The target is a ClpX-type ZB domain-containing protein from Phycisphaerae.

Target sequence: MHRPGADPLDMNPEDFWCDFCRRPWSDKIPFVEGHRGSCICGNCLSMAWIAVETDDPELVRGEFFCVMSQESTADRAAQNRGDDPGWSSPSGPDAVISRKMIRMAAAVLSQDQENNWKKPPLPPQSSE

Starting nanobody (VHH), numbered sequentially along the chain: QVQLQESGGGLVQAGGSLRLSCTTSGRIFNNYNVSWFRQAPGEEREFVGAIRGFLGSTDYADSVKGRFTISRDNAKNTFYLQMNSLKTEDTAVYYCAARRGILFRFAKHYGYWGQGTQVTVSS

Every structure and binding outcome described here was predicted by computation, and none was measured.

## Candidate 1: F54I, L55V and F104V

F54I and L55V in CDR2, together with F104V in CDR3, were predicted to impair binding severely. In the starting nanobody, Phe54 lay against a hydrophobic patch formed by target Val32, Met101, Met104, Ala105 and Val108. Binder Leu55 touched target Gly34, His35 and Met101, while binder Phe104 covered target Asn12, Pro13 and Phe16.

The candidate could not be placed reliably on the target, so its contacts are unknown. Shrinking three side chains at once may have removed too much nonpolar surface. The starting design remained the template for further changes.

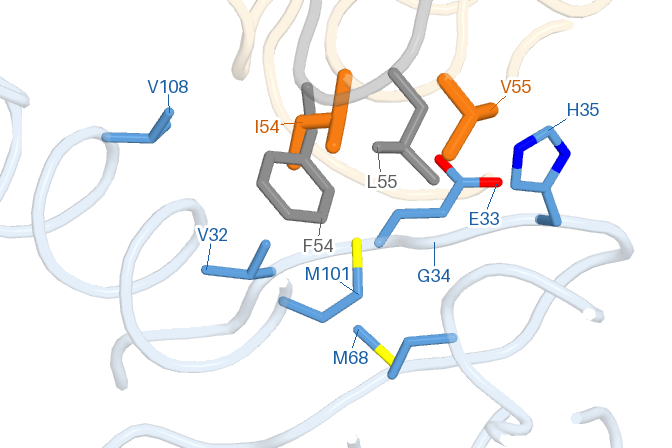
F54I and L55V near target Val32, His35, Met101 and Val108, with old side chains in gray, new ones in orange and target residues in blue. Throughout, dashed lines are the polar contacts of just the one model drawn; a bond that most other predictions lack is treated as absent in the text.

## Candidate 2: L55V

On its own, L55V came out ahead in the prediction and became the new template. The smaller valine still rested against target Gly34 and His35 but no longer reached target Met101. That lost contact does not explain the gain. The result does suggest that candidate 1 suffered from replacing one or both phenylalanines.

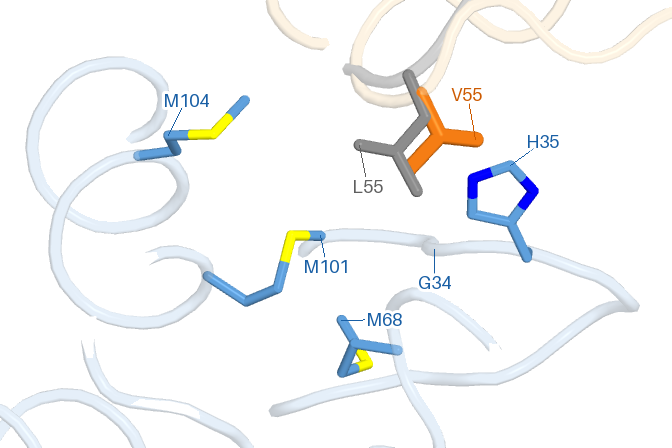
L55V beside target Gly34, His35 and Met101.

## Candidate 3: F29S, R100Y and G111D

With F29S in CDR1 and R100Y and G111D in CDR3, predicted affinity increased sharply. Binder Phe29 had lacked a stable partner, whereas Ser29 hydrogen-bonded to target Asp112. Binder Arg100 had formed a salt bridge with that aspartate and a hydrogen bond to the backbone of target Glu114. Tyr100 instead lay against both residues and hydrogen-bonded to target Asp112 and Asn115.

The new hydroxyl groups plausibly suited this polar, acidic loop, though no change was tested alone. Binder position 111 made no lasting contact before or after. All three changes were carried forward.

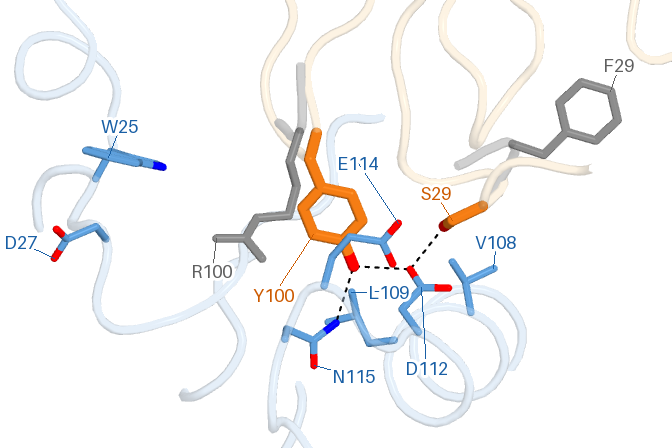
R100Y and F29S with target Asp112, Glu114 and Asn115.

## Candidate 4: L103V and H109Y

The CDR3 changes L103V and H109Y were predicted to destabilize the complex. Binder position 103 held target Glu33 through a backbone hydrogen bond, which valine preserved. Binder His109 had hydrogen-bonded to the backbone of target Met11 and touched target Asn12 and Pro13, but tyrosine kept only the proline contact. The longer ring may have put its polar group out of position, although a cost from the valine cannot be excluded. Neither change was kept.

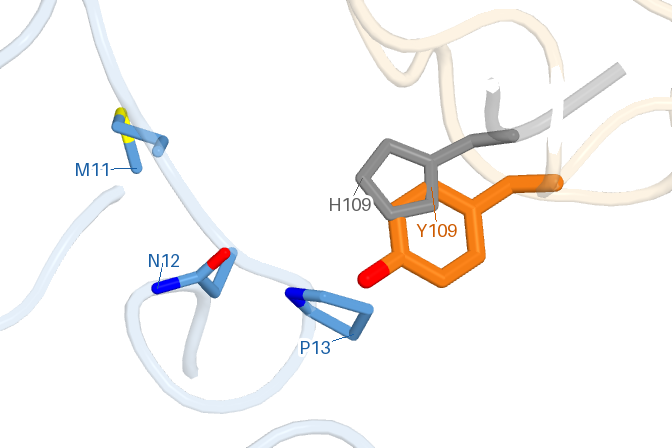
H109Y next to target Met11, Asn12 and Pro13.

## Candidate 5: I102M and F106S

I102M and F106S, also in CDR3, were predicted to improve binding. Binder Ile102 had sat among target Phe16, Trp25 and Phe31. Methionine kept these aromatic neighbors and also reached target Pro13, suggesting that a longer, flexible chain fitted the cluster more fully.

Binder Phe106 had leaned on target Leu9 and Met11, while Ser106 only grazed target Leu9 and Asp10. Meanwhile, binder Phe104 picked up contact with target Met11. Either change could have produced the gain, and both entered the template.

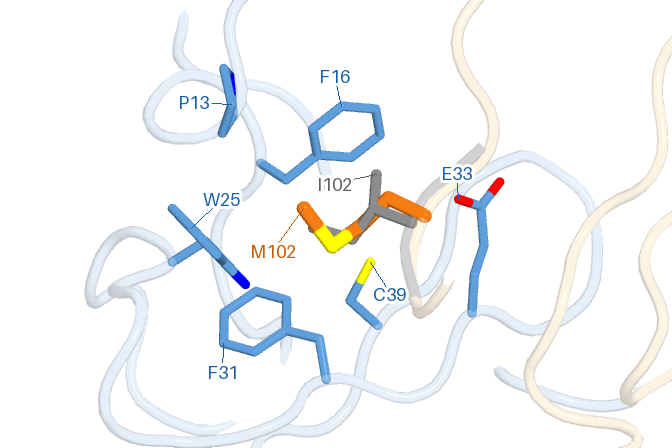
I102M among target Pro13, Phe16, Trp25 and Phe31.

## Candidate 6: V55N and G101S

Pairing V55N in CDR2 with G101S in CDR3 decreased predicted affinity. Binder Asn55 exchanged valine's close fit against target Gly34 and His35 for hydrogen bonds to His35 and the backbone of target Met68. Binder Ser101 bonded to the backbone of target Phe31, which glycine had only brushed.

Polar groups must shed water to enter an interface, and the new bonds may not have repaid that cost. Binder Phe54 also lost touch with target Val108. The template stayed as it was.

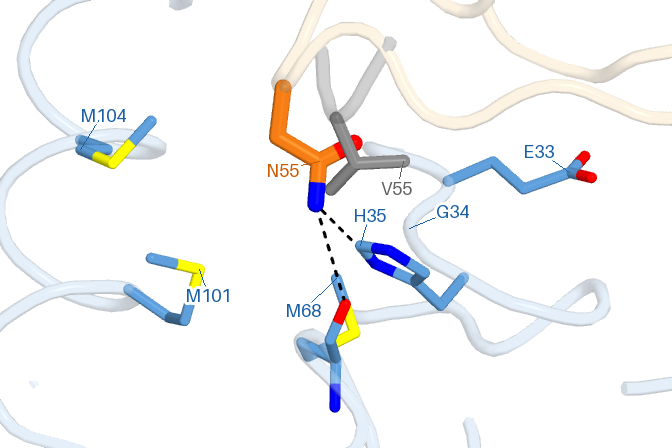
V55N with target Gly34, His35 and Met68.

## Candidate 7: R52K

R52K in CDR2 left predicted affinity essentially unchanged. Like arginine, lysine lay along target Glu33, formed a salt bridge with it and hydrogen-bonded to the backbone of target Gly34. Both side chains are long and positively charged, which fits their matching contacts. The template retained Arg52.

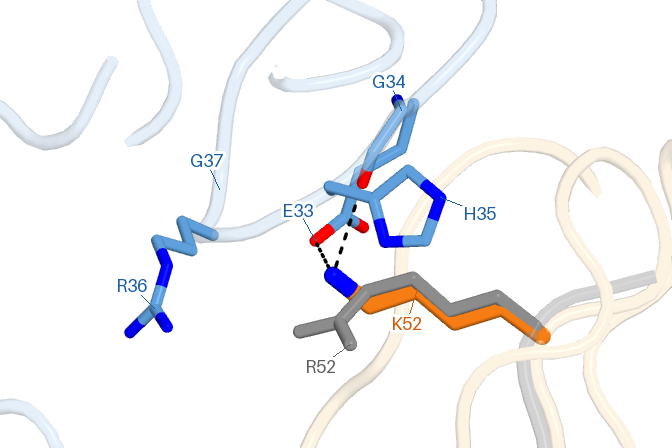
R52K beside target Glu33 and Gly34.

## Candidate 8: S57T

The CDR2 change S57T came out behind in the prediction. Serine and threonine both touched target His35, so the differences lay elsewhere. Binder Arg52 lost its hydrogen bond to target Gly34 and binder Asn31 left target Val32, while CDR3 gained contacts with target Leu9 and Asn12. The added methyl group may have nudged the binder's position, but the contacts give no clear cause. Ser57 was kept.

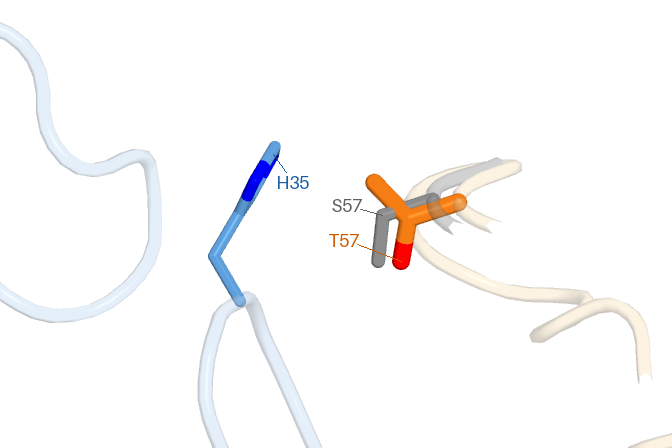
S57T against target His35.

## Candidate 9: F104P

F104P in CDR3 finished about level with the template in the prediction. Binder Phe104 had spanned target Met11, Asn12, Pro13 and Phe16, whereas proline touched only Phe16. The ring's broader coverage was apparently dispensable, or proline's rigidity made up for its loss. The change was not adopted.

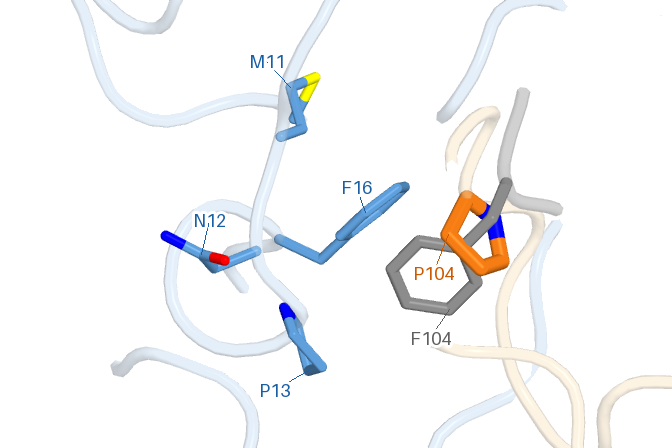
F104P near target Met11, Asn12, Pro13 and Phe16.

## Candidate 10: Y32R, Y100F and M102E

Combining Y32R in CDR1 with Y100F and M102E in CDR3 was predicted to destabilize the complex greatly. Binder Arg32 replaced tyrosine's hydrogen bond to target Glu114 with salt bridges to target Asp112 and Glu114. Binder Phe100, lacking the hydroxyl that had bonded to target Asp112 and Asn115, had no stable partner. Binder Glu102 kept only target Phe16 from methionine's hydrophobic surroundings.

Removing that hydroxyl and placing a charge beside aromatic rings probably outweighed any benefit from the salt bridges. All three changes were dropped.

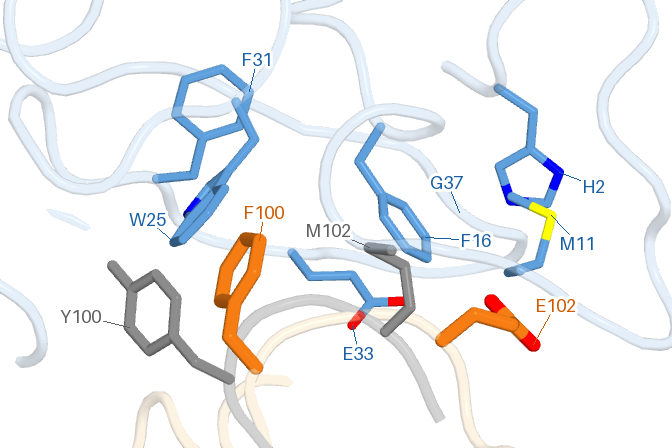
M102E and Y100F, with the old binder overlaid on the new pose, shown with target Phe16, Trp25, Phe31 and Glu33.

## Candidate 11: F54L, V55L and Y100R

Predicted affinity decreased steeply with F54L, V55L and Y100R. Of the hydrophobic patch that binder Phe54 had covered, leucine reached only target Val108. Binder Leu55 touched target Met101 and Met104, where valine had touched Gly34 and His35. Binder Arg100 formed salt bridges with target Asp112 and Glu114 but lacked tyrosine's bond to target Asn115.

Two changes restored starting residues, so the loss cannot be assigned to F54L alone. Added charge pairs again seemed unable to compensate, and the template was retained.

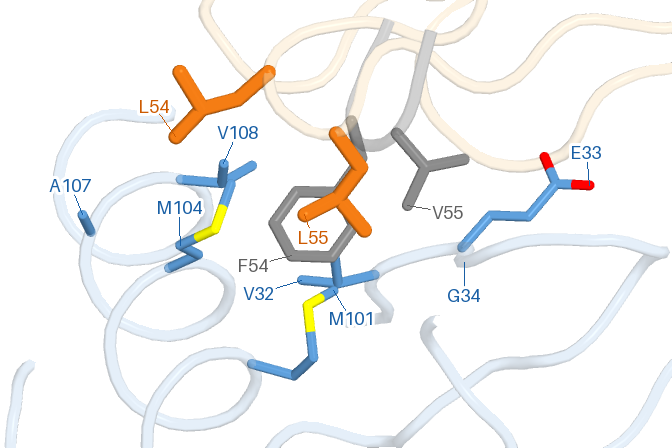
F54L and V55L near target Val32, Met101, Met104 and Val108.

## Candidate 12: G101P, F104N and R105K

The CDR3 trio G101P, F104N and R105K came out far behind in the prediction. Binder Pro101 pressed against target Phe31 where glycine had made little contact. Binder Asn104 traded phenylalanine's nonpolar contacts for a hydrogen bond to the backbone of target Met11, and binder Lys105 lost arginine's faint contact with target Pro8 and Leu9.

Unlike the tolerated proline in candidate 9, Asn104 gave up target Phe16, which may have mattered. Replacing a flexible glycine could also have strained the loop. None of these changes was kept.

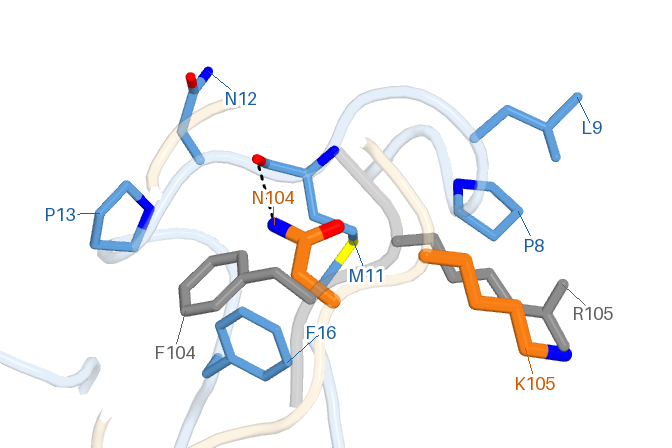
F104N and R105K with target Pro8, Leu9, Met11 and Phe16.

## Candidate 13: S57T and H109S

Together, S57T and H109S were predicted to impair binding heavily. Binder Thr57 again kept contact with target His35. The short Ser109 in CDR3 only skimmed target Met11 and Pro13, losing histidine's hydrogen bond to the Met11 backbone. Since S57T alone had carried a smaller predicted penalty, removing binder His109 probably added to the damage. The template was left unchanged.

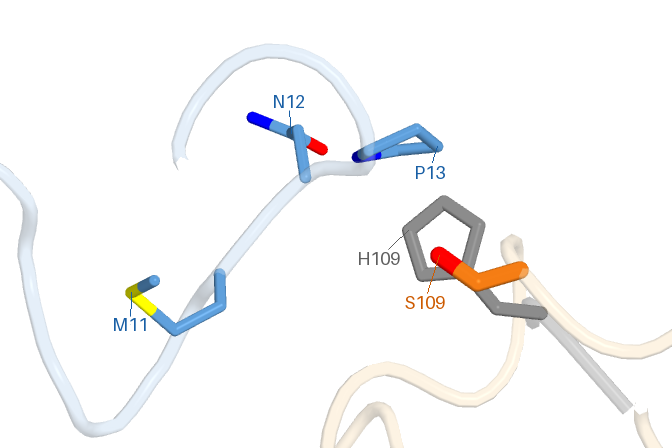
H109S beside target Met11, Asn12 and Pro13.

## Candidate 14: F54L and M102P

F54L with M102P brought a large decrease in predicted affinity. This time binder Leu54 touched the same target residues as phenylalanine, although a smaller side chain may cover them less fully. Binder Pro102 kept target Phe16 and Trp25 and met target Glu33, but lost Pro13 and Phe31. Proline's short reach and constrained backbone offer a plausible explanation, though the two changes cannot be separated. Both were discarded.

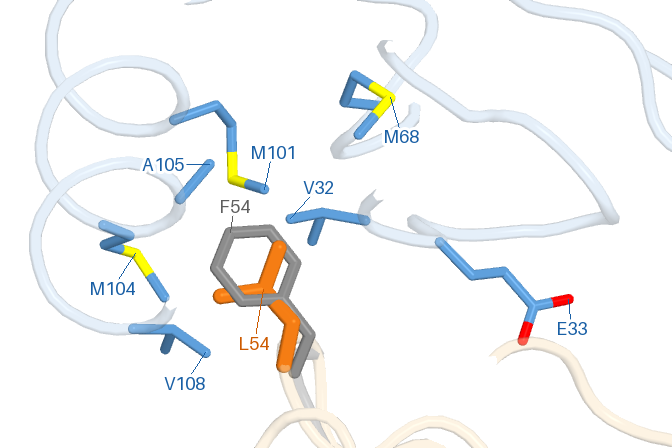
F54L against target Val32, Met101, Met104, Ala105 and Val108.

## Candidate 15: R52N and F104I

R52N and F104I made no appreciable difference to predicted binding. Binder Asn52 gave up the salt bridge to target Glu33 and the bond to target Gly34, hydrogen-bonding to the Glu33 backbone instead. Binder Ile104 lost target Asn12 but retained Met11, Pro13 and Phe16. Unless the two effects cancelled, neither the positive charge nor the aromatic ring was essential. The template kept Arg52 and Phe104.

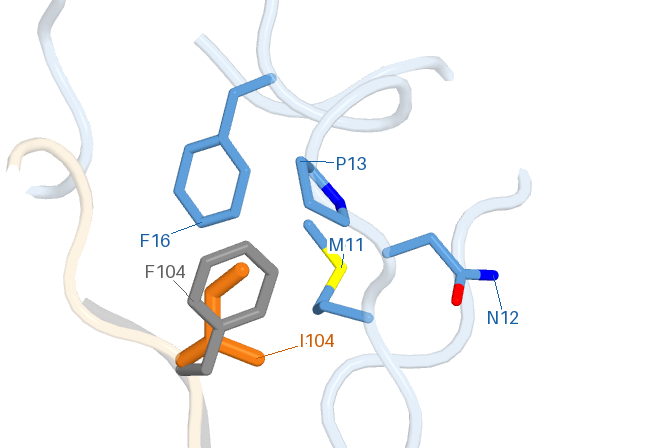
F104I near target Met11, Pro13 and Phe16.

## Candidate 16: S29H

S29H in CDR1 was predicted to destabilize the complex strongly. Binder Ser29 had hydrogen-bonded to target Asp112, whereas histidine lay against target Val108 and Asp112 and bonded to their backbones. Binder Asn31 shifted from target Val32 to Val108, and binder Arg52 lost its bond to target Gly34. The bulkier ring may have displaced the binder despite making new local contacts. Serine stayed.

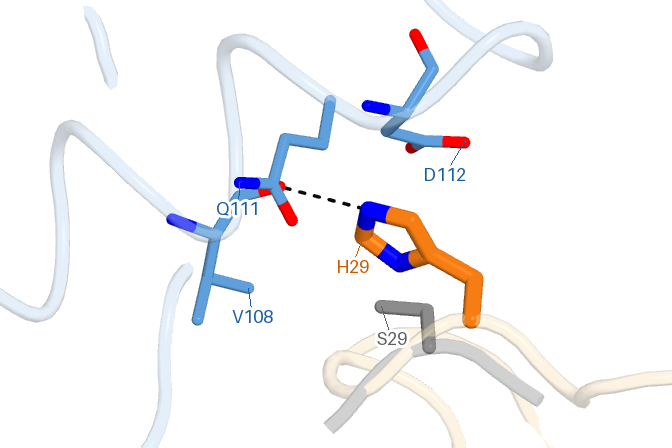
S29H with target Val108, Gln111 and Asp112.

## What this target wants from a binder

The best design was candidate 5, which came out far ahead of the start in the prediction. It carried F29S, L55V, R100Y, I102M, F106S and G111D, and its interface was modelled with confidence.

Final sequence: QVQLQESGGGLVQAGGSLRLSCTTSGRISNNYNVSWFRQAPGEEREFVGAIRGFVGSTDYADSVKGRFTISRDNAKNTFYLQMNSLKTEDTAVYYCAARYGMLFRSAKHYDYWGQGTQVTVSS

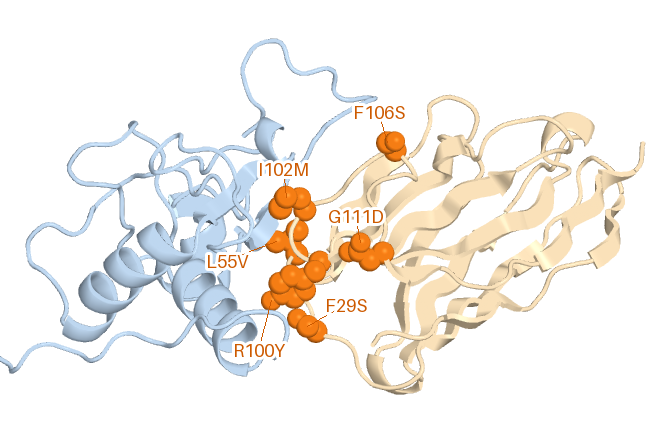
The whole final complex, with the target in pale blue, the binder in pale orange and side chains that differ from the start as orange spheres.

The predictions favor two hydrophobic anchors on the binder: Phe54 on the patch around target Met101, Met104 and Val108, and a flexible Met102 among target Pro13, Phe16, Trp25 and Phe31. Beside target His35, they favor a compact valine at binder position 55 and serine at 57.

The preferred polar contacts come from the hydroxyl-bearing binder residues Ser29 and Tyr100, facing the loop around target Asp112, and from binder His109 at the backbone of target Met11. There appears to be more freedom at binder position 52, which accepted lysine or asparagine, and at 104, where nonpolar residues that still reached target Phe16 were tolerated.

The predictions argue against extra bulk at binder positions 29 and 57. With less certainty, because the changes came in groups, they also argue against shrinking Phe54, replacing Tyr100 or His109, and putting a charge or proline at 102. New hydrogen bonds and salt bridges generally did not raise predicted affinity when hydrophobic contact was lost along the way.